# Mutating a minibinder against the anaerobic NTP reductase small subunit

The target is the anaerobic NTP reductase small subunit: MKILDYKSLDVLNGTGTRASIWLAGCSHQCKGCFSKSTWKWDGKTEEEIGLRKLVERDMNDSRIKRDGISLLGGDPFYERNLDALVDFLKWFRAEFPNKTVWLWTGYTREECLLEPRKNVIVTSLIDVLVDGKFVEELKDIDLKFRGSSNQRIIYLSNT

The starting binder, our first baseline: DEDEEEAIFALLRFLAQLMERYGASRRLMHRLQEAVDEFLDGNRAEFYEDLRSLMRQFVREIAARISSQ

Predicted structure:
């Protein structure tokens, strides 16, 4: 997978305080998208950024508590991210069983369940799925954790 | 000072939770994130100015919501 940005302390993207991981790549090309620069699969590899070391540092920080991680960017479920993303999330769940995982995707939960790698992530490896494409006509600046009213916050029972 | 930083981060975490609970606007939550980023970057003067400003806006948002009911 390719990483656009790592934010060590995020108060916007999920409940509480989190580290957020912004993945490159998106095929949705939504009208009015705030993150058009994220559509291209271009960024640093996990090894180039030292992603697991950054996550370990921040999740283990007793001074600045994080409730978990958030996966955003273009779309974490962009085809070229999926194999590495499954491996990363398996590692994260094993290392930090008490931390939560939030994931944003332009795919619906129903669409995710049809693709084997997305299915295993949604059913086993994350705690909250925010699904659905950004739709400019349904934009609502007052929505929590979403850009448009068609998007859903789905609390999963994957522990 | 490390103890001061720890106290400020505990405050920022508490404020984030409080603002979420009492329905702070998305704009206000973005302002909180900007203050967090300023503090992490070592921009202390900007941090304290922005923290003061966003706290005033939060009080105004709560007051406006109460007045509309």
């Amino acid at each position: 997978m390719k990483i656009l940005d790592y934010k060590s302390l995020d108060v916007l993207n999920g409940t509480g305080t989190r580290a957020s991981i912004w993945l490159a790549g998106c095929s949705h090309q939504c009208k009015g998208c705030f993150s058009k620069s994220t559509w291209k699969w271009d960024g640093k590899t996990e090894e180039e950024i030292g992603l697991r070391k950054l996550v370990e540092r921040d999740m283990n920080d007793s001074r600045i508590k994080r409730d978990g991680i958030s996966l955003l960017g273009g779309d974490p479920f962009y085809e070229r991210n999926l194999d590495a993303l499954v491996d990363f999330l398996k590692w994260f769940r094993a290392e930090f069983p008490n931390k939560t995982v939030w994931l944003w995707t332009g795919y619906t939960r129903e669409e995710c369940l049809l693709e084997p790698r997305k299915n295993v992530i949604v059913t086993s490896l994350i705690d909250v799925l925010v699904d659905g494409k950004f739709v400019e006509e349904l934009k609502d600046i007052d929505l929590k954790f979403r850009g448009s009213s068609n998007q859903r916050i789905i609390y999963l029972s994957n522990t | 000072d490390e103890d001061e930083e720890e106290a400020i981060f505990a405050l920022l975490r508490f404020l984030a939770q409080l603002m979420e609970r009492y329905g702070a606007s998305r704009r206000l939550m973005h302002r909180l994130q900007e203050a967090v980023d300023e503090f992490l970057d070592g921009n202390r003067a900007e941090f304290y100015e922005d923290l003061r400003s966003l706290m005033r806006q939060f009080v105004r948002e709560i007051a406006a919501r109460i007045s509309s009911q």

Every structure and binding effect described here is a computational prediction, not a measurement.

## Variant 1: E6A+F9Y+R13Y

Per the prediction, E6A+F9Y+R13Y appears to be neutral. A6 lets go of target R63, while Y9 now lies against R63 and I64. Y13 gives up arginine's hydrogen bond to target T17 and salt bridge to D67, but rests on T17, I64 and K65. New packing may offset the lost polar contacts. The starting design remains the baseline.

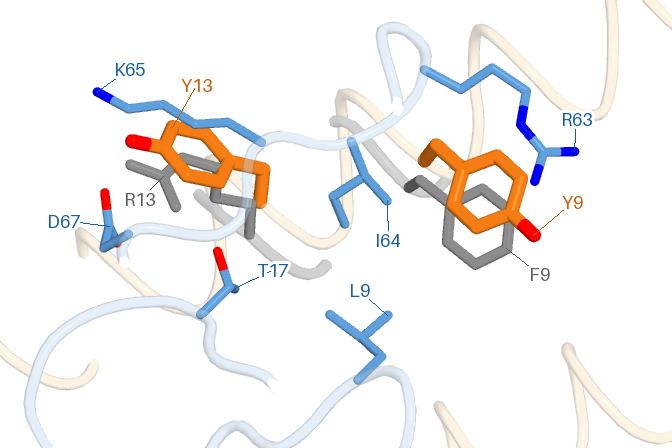
R13Y and F9Y, with old side chains in gray, new ones in orange, and target residues including T17, R63, I64 and D67 in blue. Here and below, any dashes link polar atoms that lie close in one sampled model; the description keeps to bonds found in a majority of the models.

## Variant 2: A16V

From what the model says, A16V likely enhances binding. On the binder's first helix, alanine touches only target V11, whereas valine also reaches target G16. Glycine has no side chain, so valine's two extra carbons plausibly fill space beside its backbone. A16V joins the baseline.

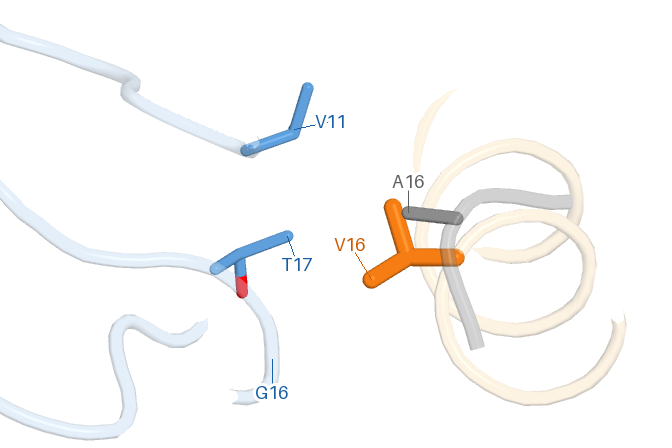
A16V beside target V11, G16 and T17.

## Variant 3: R13N+Q33V

Compared with the baseline, the binder carrying R13N+Q33V shows a large loss of predicted affinity. The model cannot place it reliably, so we can only reason from the old contacts. R13 bonds to target T17, K65 and D67, and Q33, on the second helix, hydrogen-bonds to the backbone of target L9 and V11. Valine's side chain cannot make such bonds, though either mutation could be responsible.

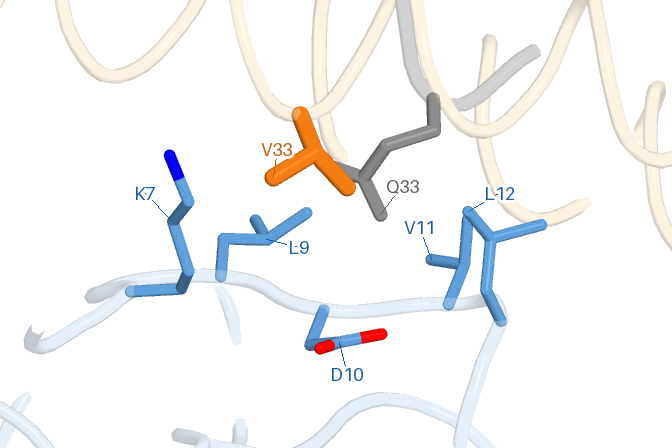
Q33V beside target L9, V11 and L12.

## Variant 4: R52A

The R52A variant is predicted to bind about as well as the baseline. Position 52 sits on the binder's third helix, where neither arginine nor alanine makes lasting contact with the target, which probably explains the indifference. The mutation is not kept.

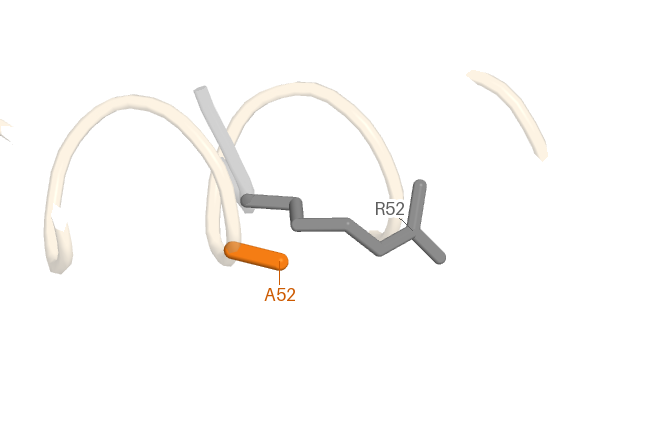
R52A, with no target residue near enough to draw.

## Variant 5: F9Y+H30Y+Q33K

With F9Y+H30Y+Q33K, the binder is expected to bind far less avidly, and no dependable bound structure emerges. In the baseline, F9 rests on target R63 and I64, and H30 on target L12. Lysine cannot both donate and accept hydrogen bonds as Q33 does, making Q33K a reasonable suspect, but the three effects are not separated.

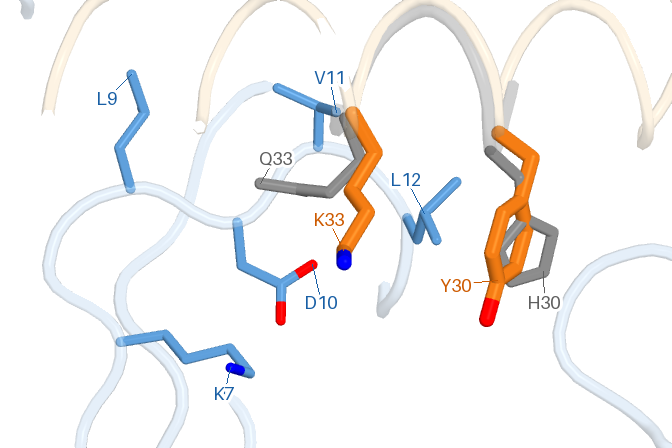
Q33K and H30Y near target K7, L9, V11 and L12.

## Variant 6: R13N

Per the calculation, R13N alone appears to be neutral. Asparagine retains the hydrogen bond to target T17 and touches I64, while the salt bridge to D67 and the bond to the K65 backbone disappear. That salt bridge therefore seems dispensable, which points to Q33V as the likelier culprit in variant 3. The baseline keeps R13.

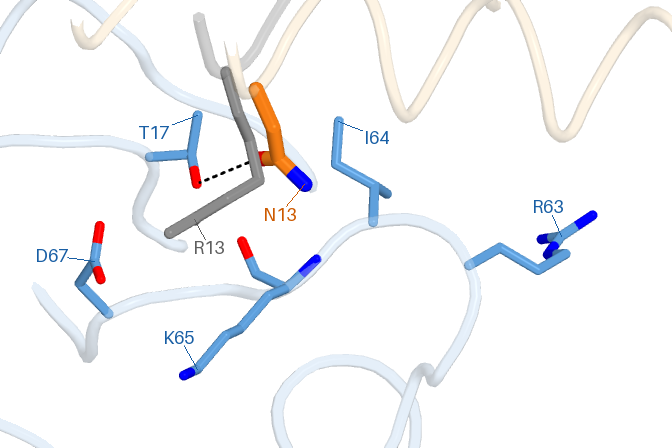
R13N among target T17, I64, K65 and D67.

## Variant 7: F9V+R13N+D37Y

The model suggests that F9V+R13N+D37Y greatly diminishes binding. It yields no trustworthy complex to inspect. Since R13N is tolerated alone, suspicion falls on removing the F9 ring from target R63 and I64, breaking the salt bridge between D37 and target K7, or the combination.

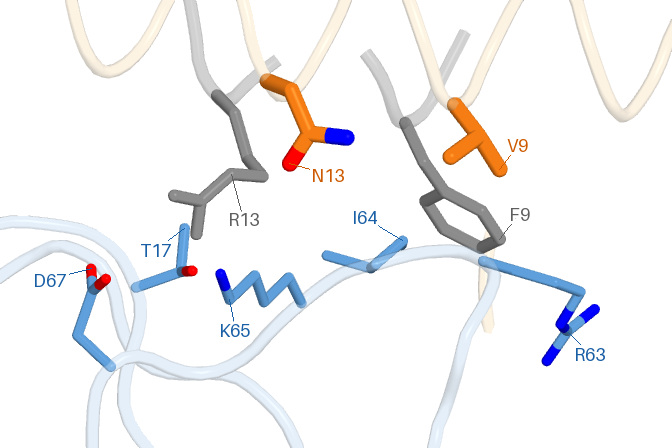
R13N and F9V near target T17, R63, I64 and D67.

## Variant 8: E20K+L32Y+Q33E

Relative to the baseline, E20K+L32Y+Q33E brings a steep drop in computed affinity, and the binder's placement becomes uncertain. E20K reverses the charge of a residue bonded to the backbone of target G16. L32Y enlarges a side chain that rests on target V11, and Q33E preserves glutamine's shape but removes its hydrogen-bond donor. Any of these could contribute.

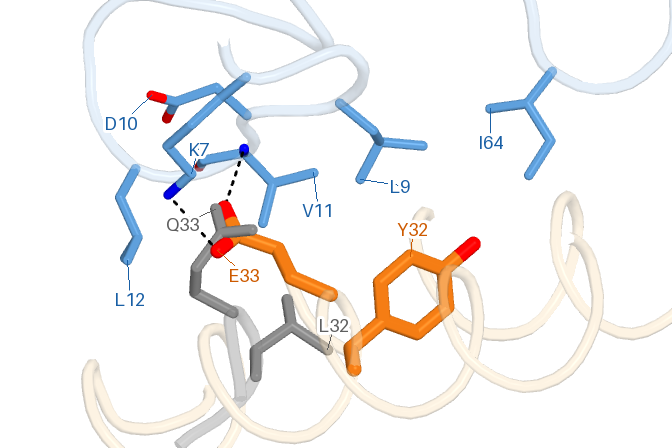
Q33E and L32Y near target L9, D10, V11 and L12.

## Variant 9: V16N+M19E

The V16N+M19E variant probably binds much worse, according to the model. N16 touches target G16 and T17 but loses valine's contact with V11. E19 forms a new salt bridge with target K144, yet binder E20 ends up near the like-charged target D67, and R13 loses its bonds to target T17 and D67. A polar amide may be costly where valine fits, though V16N is not tested alone.

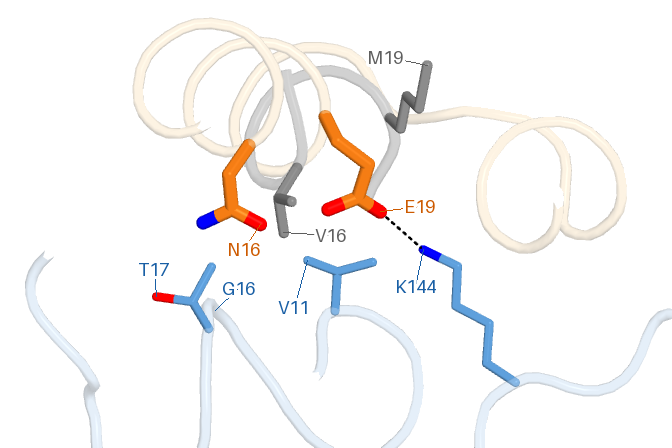
V16N and M19E with target V11, G16, T17 and K144.

## Variant 10: V16R+H30M+V36Y

With V16R+H30M+V36Y, the modelled binder may well bind less avidly. Locally, little looks amiss: R16 keeps valine's contacts and bonds to the backbone of target G16, M30 still touches target L12, and Y36 covers target L9 and V11. However, binder R13 trades its usual bonds for one to the backbone of target R63. A second arginine one helical turn away may be displacing it.

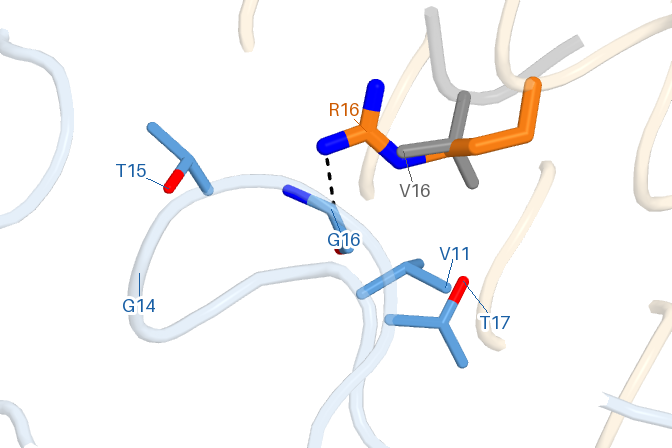
V16R beside target V11 and G14 through T17.

## Variant 11: M29L

Per the prediction, M29L appears to compromise binding. At this position on the second helix, methionine and leucine both merely graze target V11 and L12. Binder F9 also slips off target R63, but that happens in the neutral R52A variant too. The contacts do not explain this result.

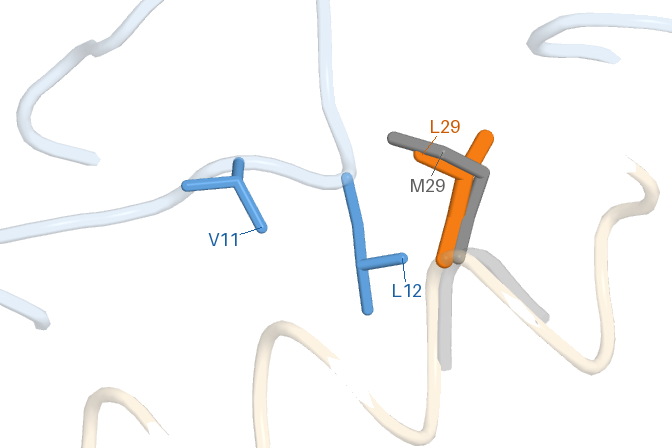
M29L near target V11 and L12.

## Variant 12: R26Q+V36T

From what the model says, R26Q+V36T likely has no effect on binding. R26 touches target I141 and bonds to the R146 backbone, whereas Q26 lies along target D142, L143 and K144. T36, similar in shape to valine, stays against target L9. The new contacts seem to be an even trade, and the baseline still carries only A16V.

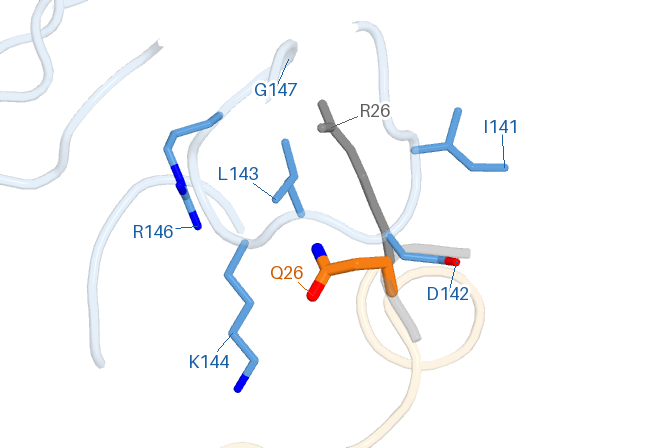
R26Q beside target I141 through K144 and R146.

## Variant 13: Q33L

Compared with the baseline, the binder carrying Q33L shows a severe loss of predicted affinity, with no convincing bound arrangement. This single mutation isolates position 33. Leucine is roughly glutamine's size, but its side chain cannot hydrogen-bond to the backbone of target L9 and V11. Those bonds probably hold the second helix in register.

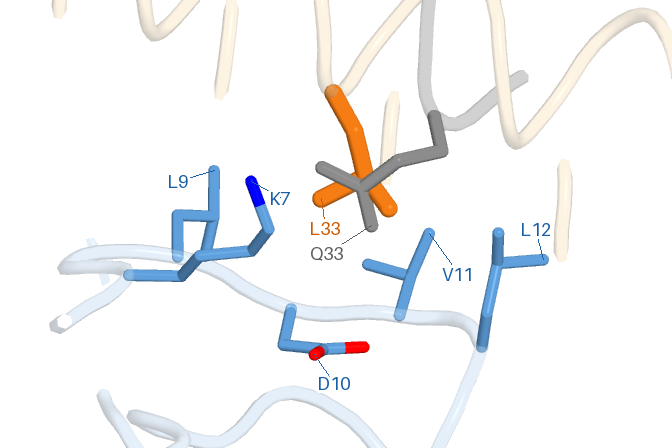
Q33L beside target L9, V11 and L12.

## Variant 14: L12I+E34K

The L12I+E34K variant is predicted to bind better. Neither binder position has a steady target contact before or after, so the contacts offer no explanation. Subtle repacking or the shift toward positive charge could matter, but both are guesses. The pair joins A16V in the baseline.

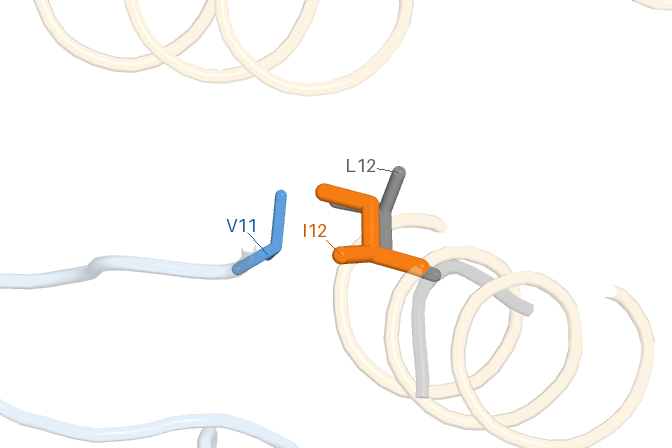
The binder's L12I near target V11.

## Variant 15: R13W+Q33M+L40F

With R13W+Q33M+L40F, the binder is expected to bind much less avidly. W13 leans on target I64 without arginine's polar bonds, and F40 touches target L9 as leucine does. M33 lies against target D10, V11 and L12 but lacks glutamine's backbone hydrogen bonds. Taken with Q33L, this suggests that packing cannot replace those bonds.

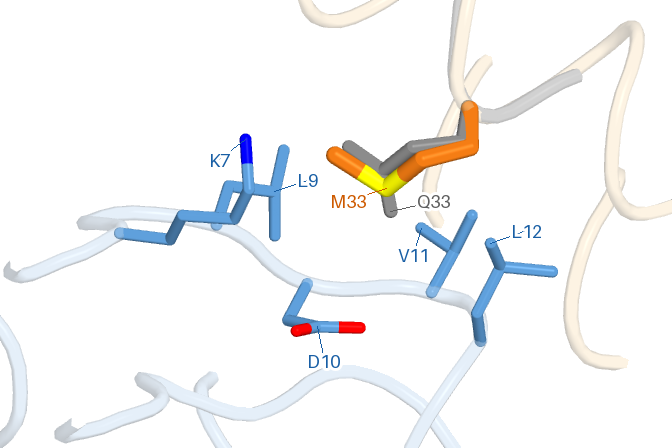
Q33M alongside target L9 through L12.

## Variant 16: F9Y+M19F+G23D

Per the calculation, F9Y+M19F+G23D appears to boost binding. Y9 keeps its ring against target R63 and I64 and adds a hydrogen bond to R63, which loses its salt bridge with binder E5. In the binder's loop, D23 gains a salt bridge with target K144, and the neighboring A24 gains a backbone hydrogen bond with the same lysine. F19 makes no lasting contact.

The new polar bonds are plausible causes, but no mutation earns sole credit, especially as F9Y also occurs in variants 1 and 5 without a gain. All three enter the baseline.

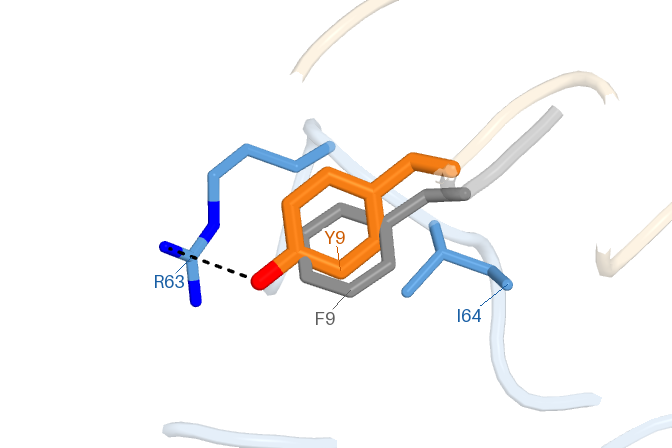
F9Y beside target R63 and I64.

## Variant 17: Y9R+E20H+R26E

The model indicates that Y9R+E20H+R26E likely diminishes binding sharply. R9 puts a positive charge beside target R63, where tyrosine offers a hydrogen bond. H20 only brushes target T15 and G16, losing glutamate's backbone bond, and R13 disengages from target T17 and D67. A new salt bridge between E26 and target K144 apparently cannot compensate.

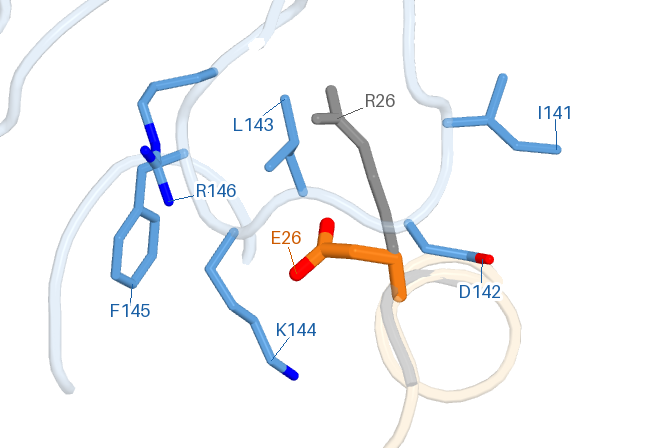
R26E beside target I141 through R146.

## Variant 18: R13A+E20R+D23Q

Against the baseline, the binder carrying R13A+E20R+D23Q shows a loss of computed affinity. A13 retains only a contact with target I64. R20 finds new partners, bonding to the backbone of target V11 and G14 and resting on F145. Meanwhile, Q23 scarcely reaches target K144, and both the salt bridge and A24's hydrogen bond vanish. These losses seem to outweigh the additions, and the baseline stands.

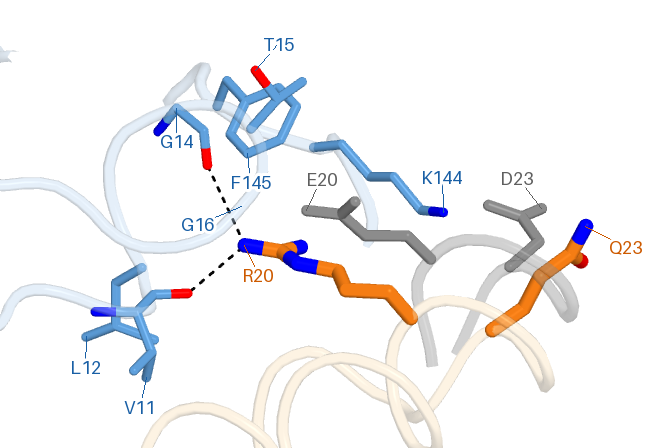
E20R and D23Q near target V11, G14, K144 and F145.

## The final design: F9Y+L12I+A16V+M19F+G23D+E34K

Variant 16, which inherits the mutations of variants 2 and 14, is the best design overall. It is predicted to bind far better than the starting design, and its interface is modelled with confidence.

Its sequence is: DEDEEEAIYALIRFLVQLFERYDASRRLMHRLQKAVDEFLDGNRAEFYEDLRSLMRQFVREIAARISSQ

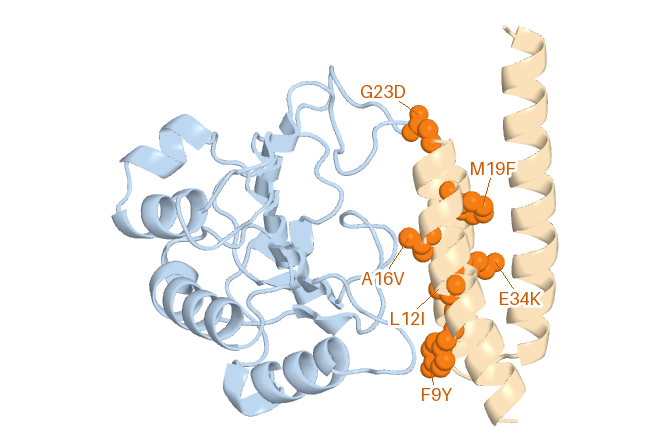
The final complex, with the target in pale blue, the binder in pale orange and the side chains that differ from the start as orange spheres.

## What this target wants from a binder

Most clearly, the predictions favor glutamine at binder position 33, hydrogen-bonded to the backbone of target L9 and V11. Every variant that replaces it fares far worse, including Q33L alone. Around it they favor mostly nonpolar packing: V16 and L32 on target V11, V36 and L40 on target L9, and H30 on target L12. At position 16, valine beats alanine, while combinations containing asparagine or arginine lose ground.

On the first helix, the favored designs hold an aromatic ring at position 9 against target R63 and I64, and in the final model binder I12 also touches I64. Acidic side chains complete the interface: E20 bonds to the backbone of target G16, D23 pairs with target K144, and D37 with target K7. The evidence for the ring and these acids comes only from combined mutations.

There appears to be more freedom at binder positions 13, 26, 36 and 52, which tolerate asparagine, glutamine, threonine and alanine respectively. The predictions argue strongly against replacing Q33 and, more tentatively, against a small or positive residue at 9, a polar or bulky one at 16, leucine at 29, or giving up those three acids.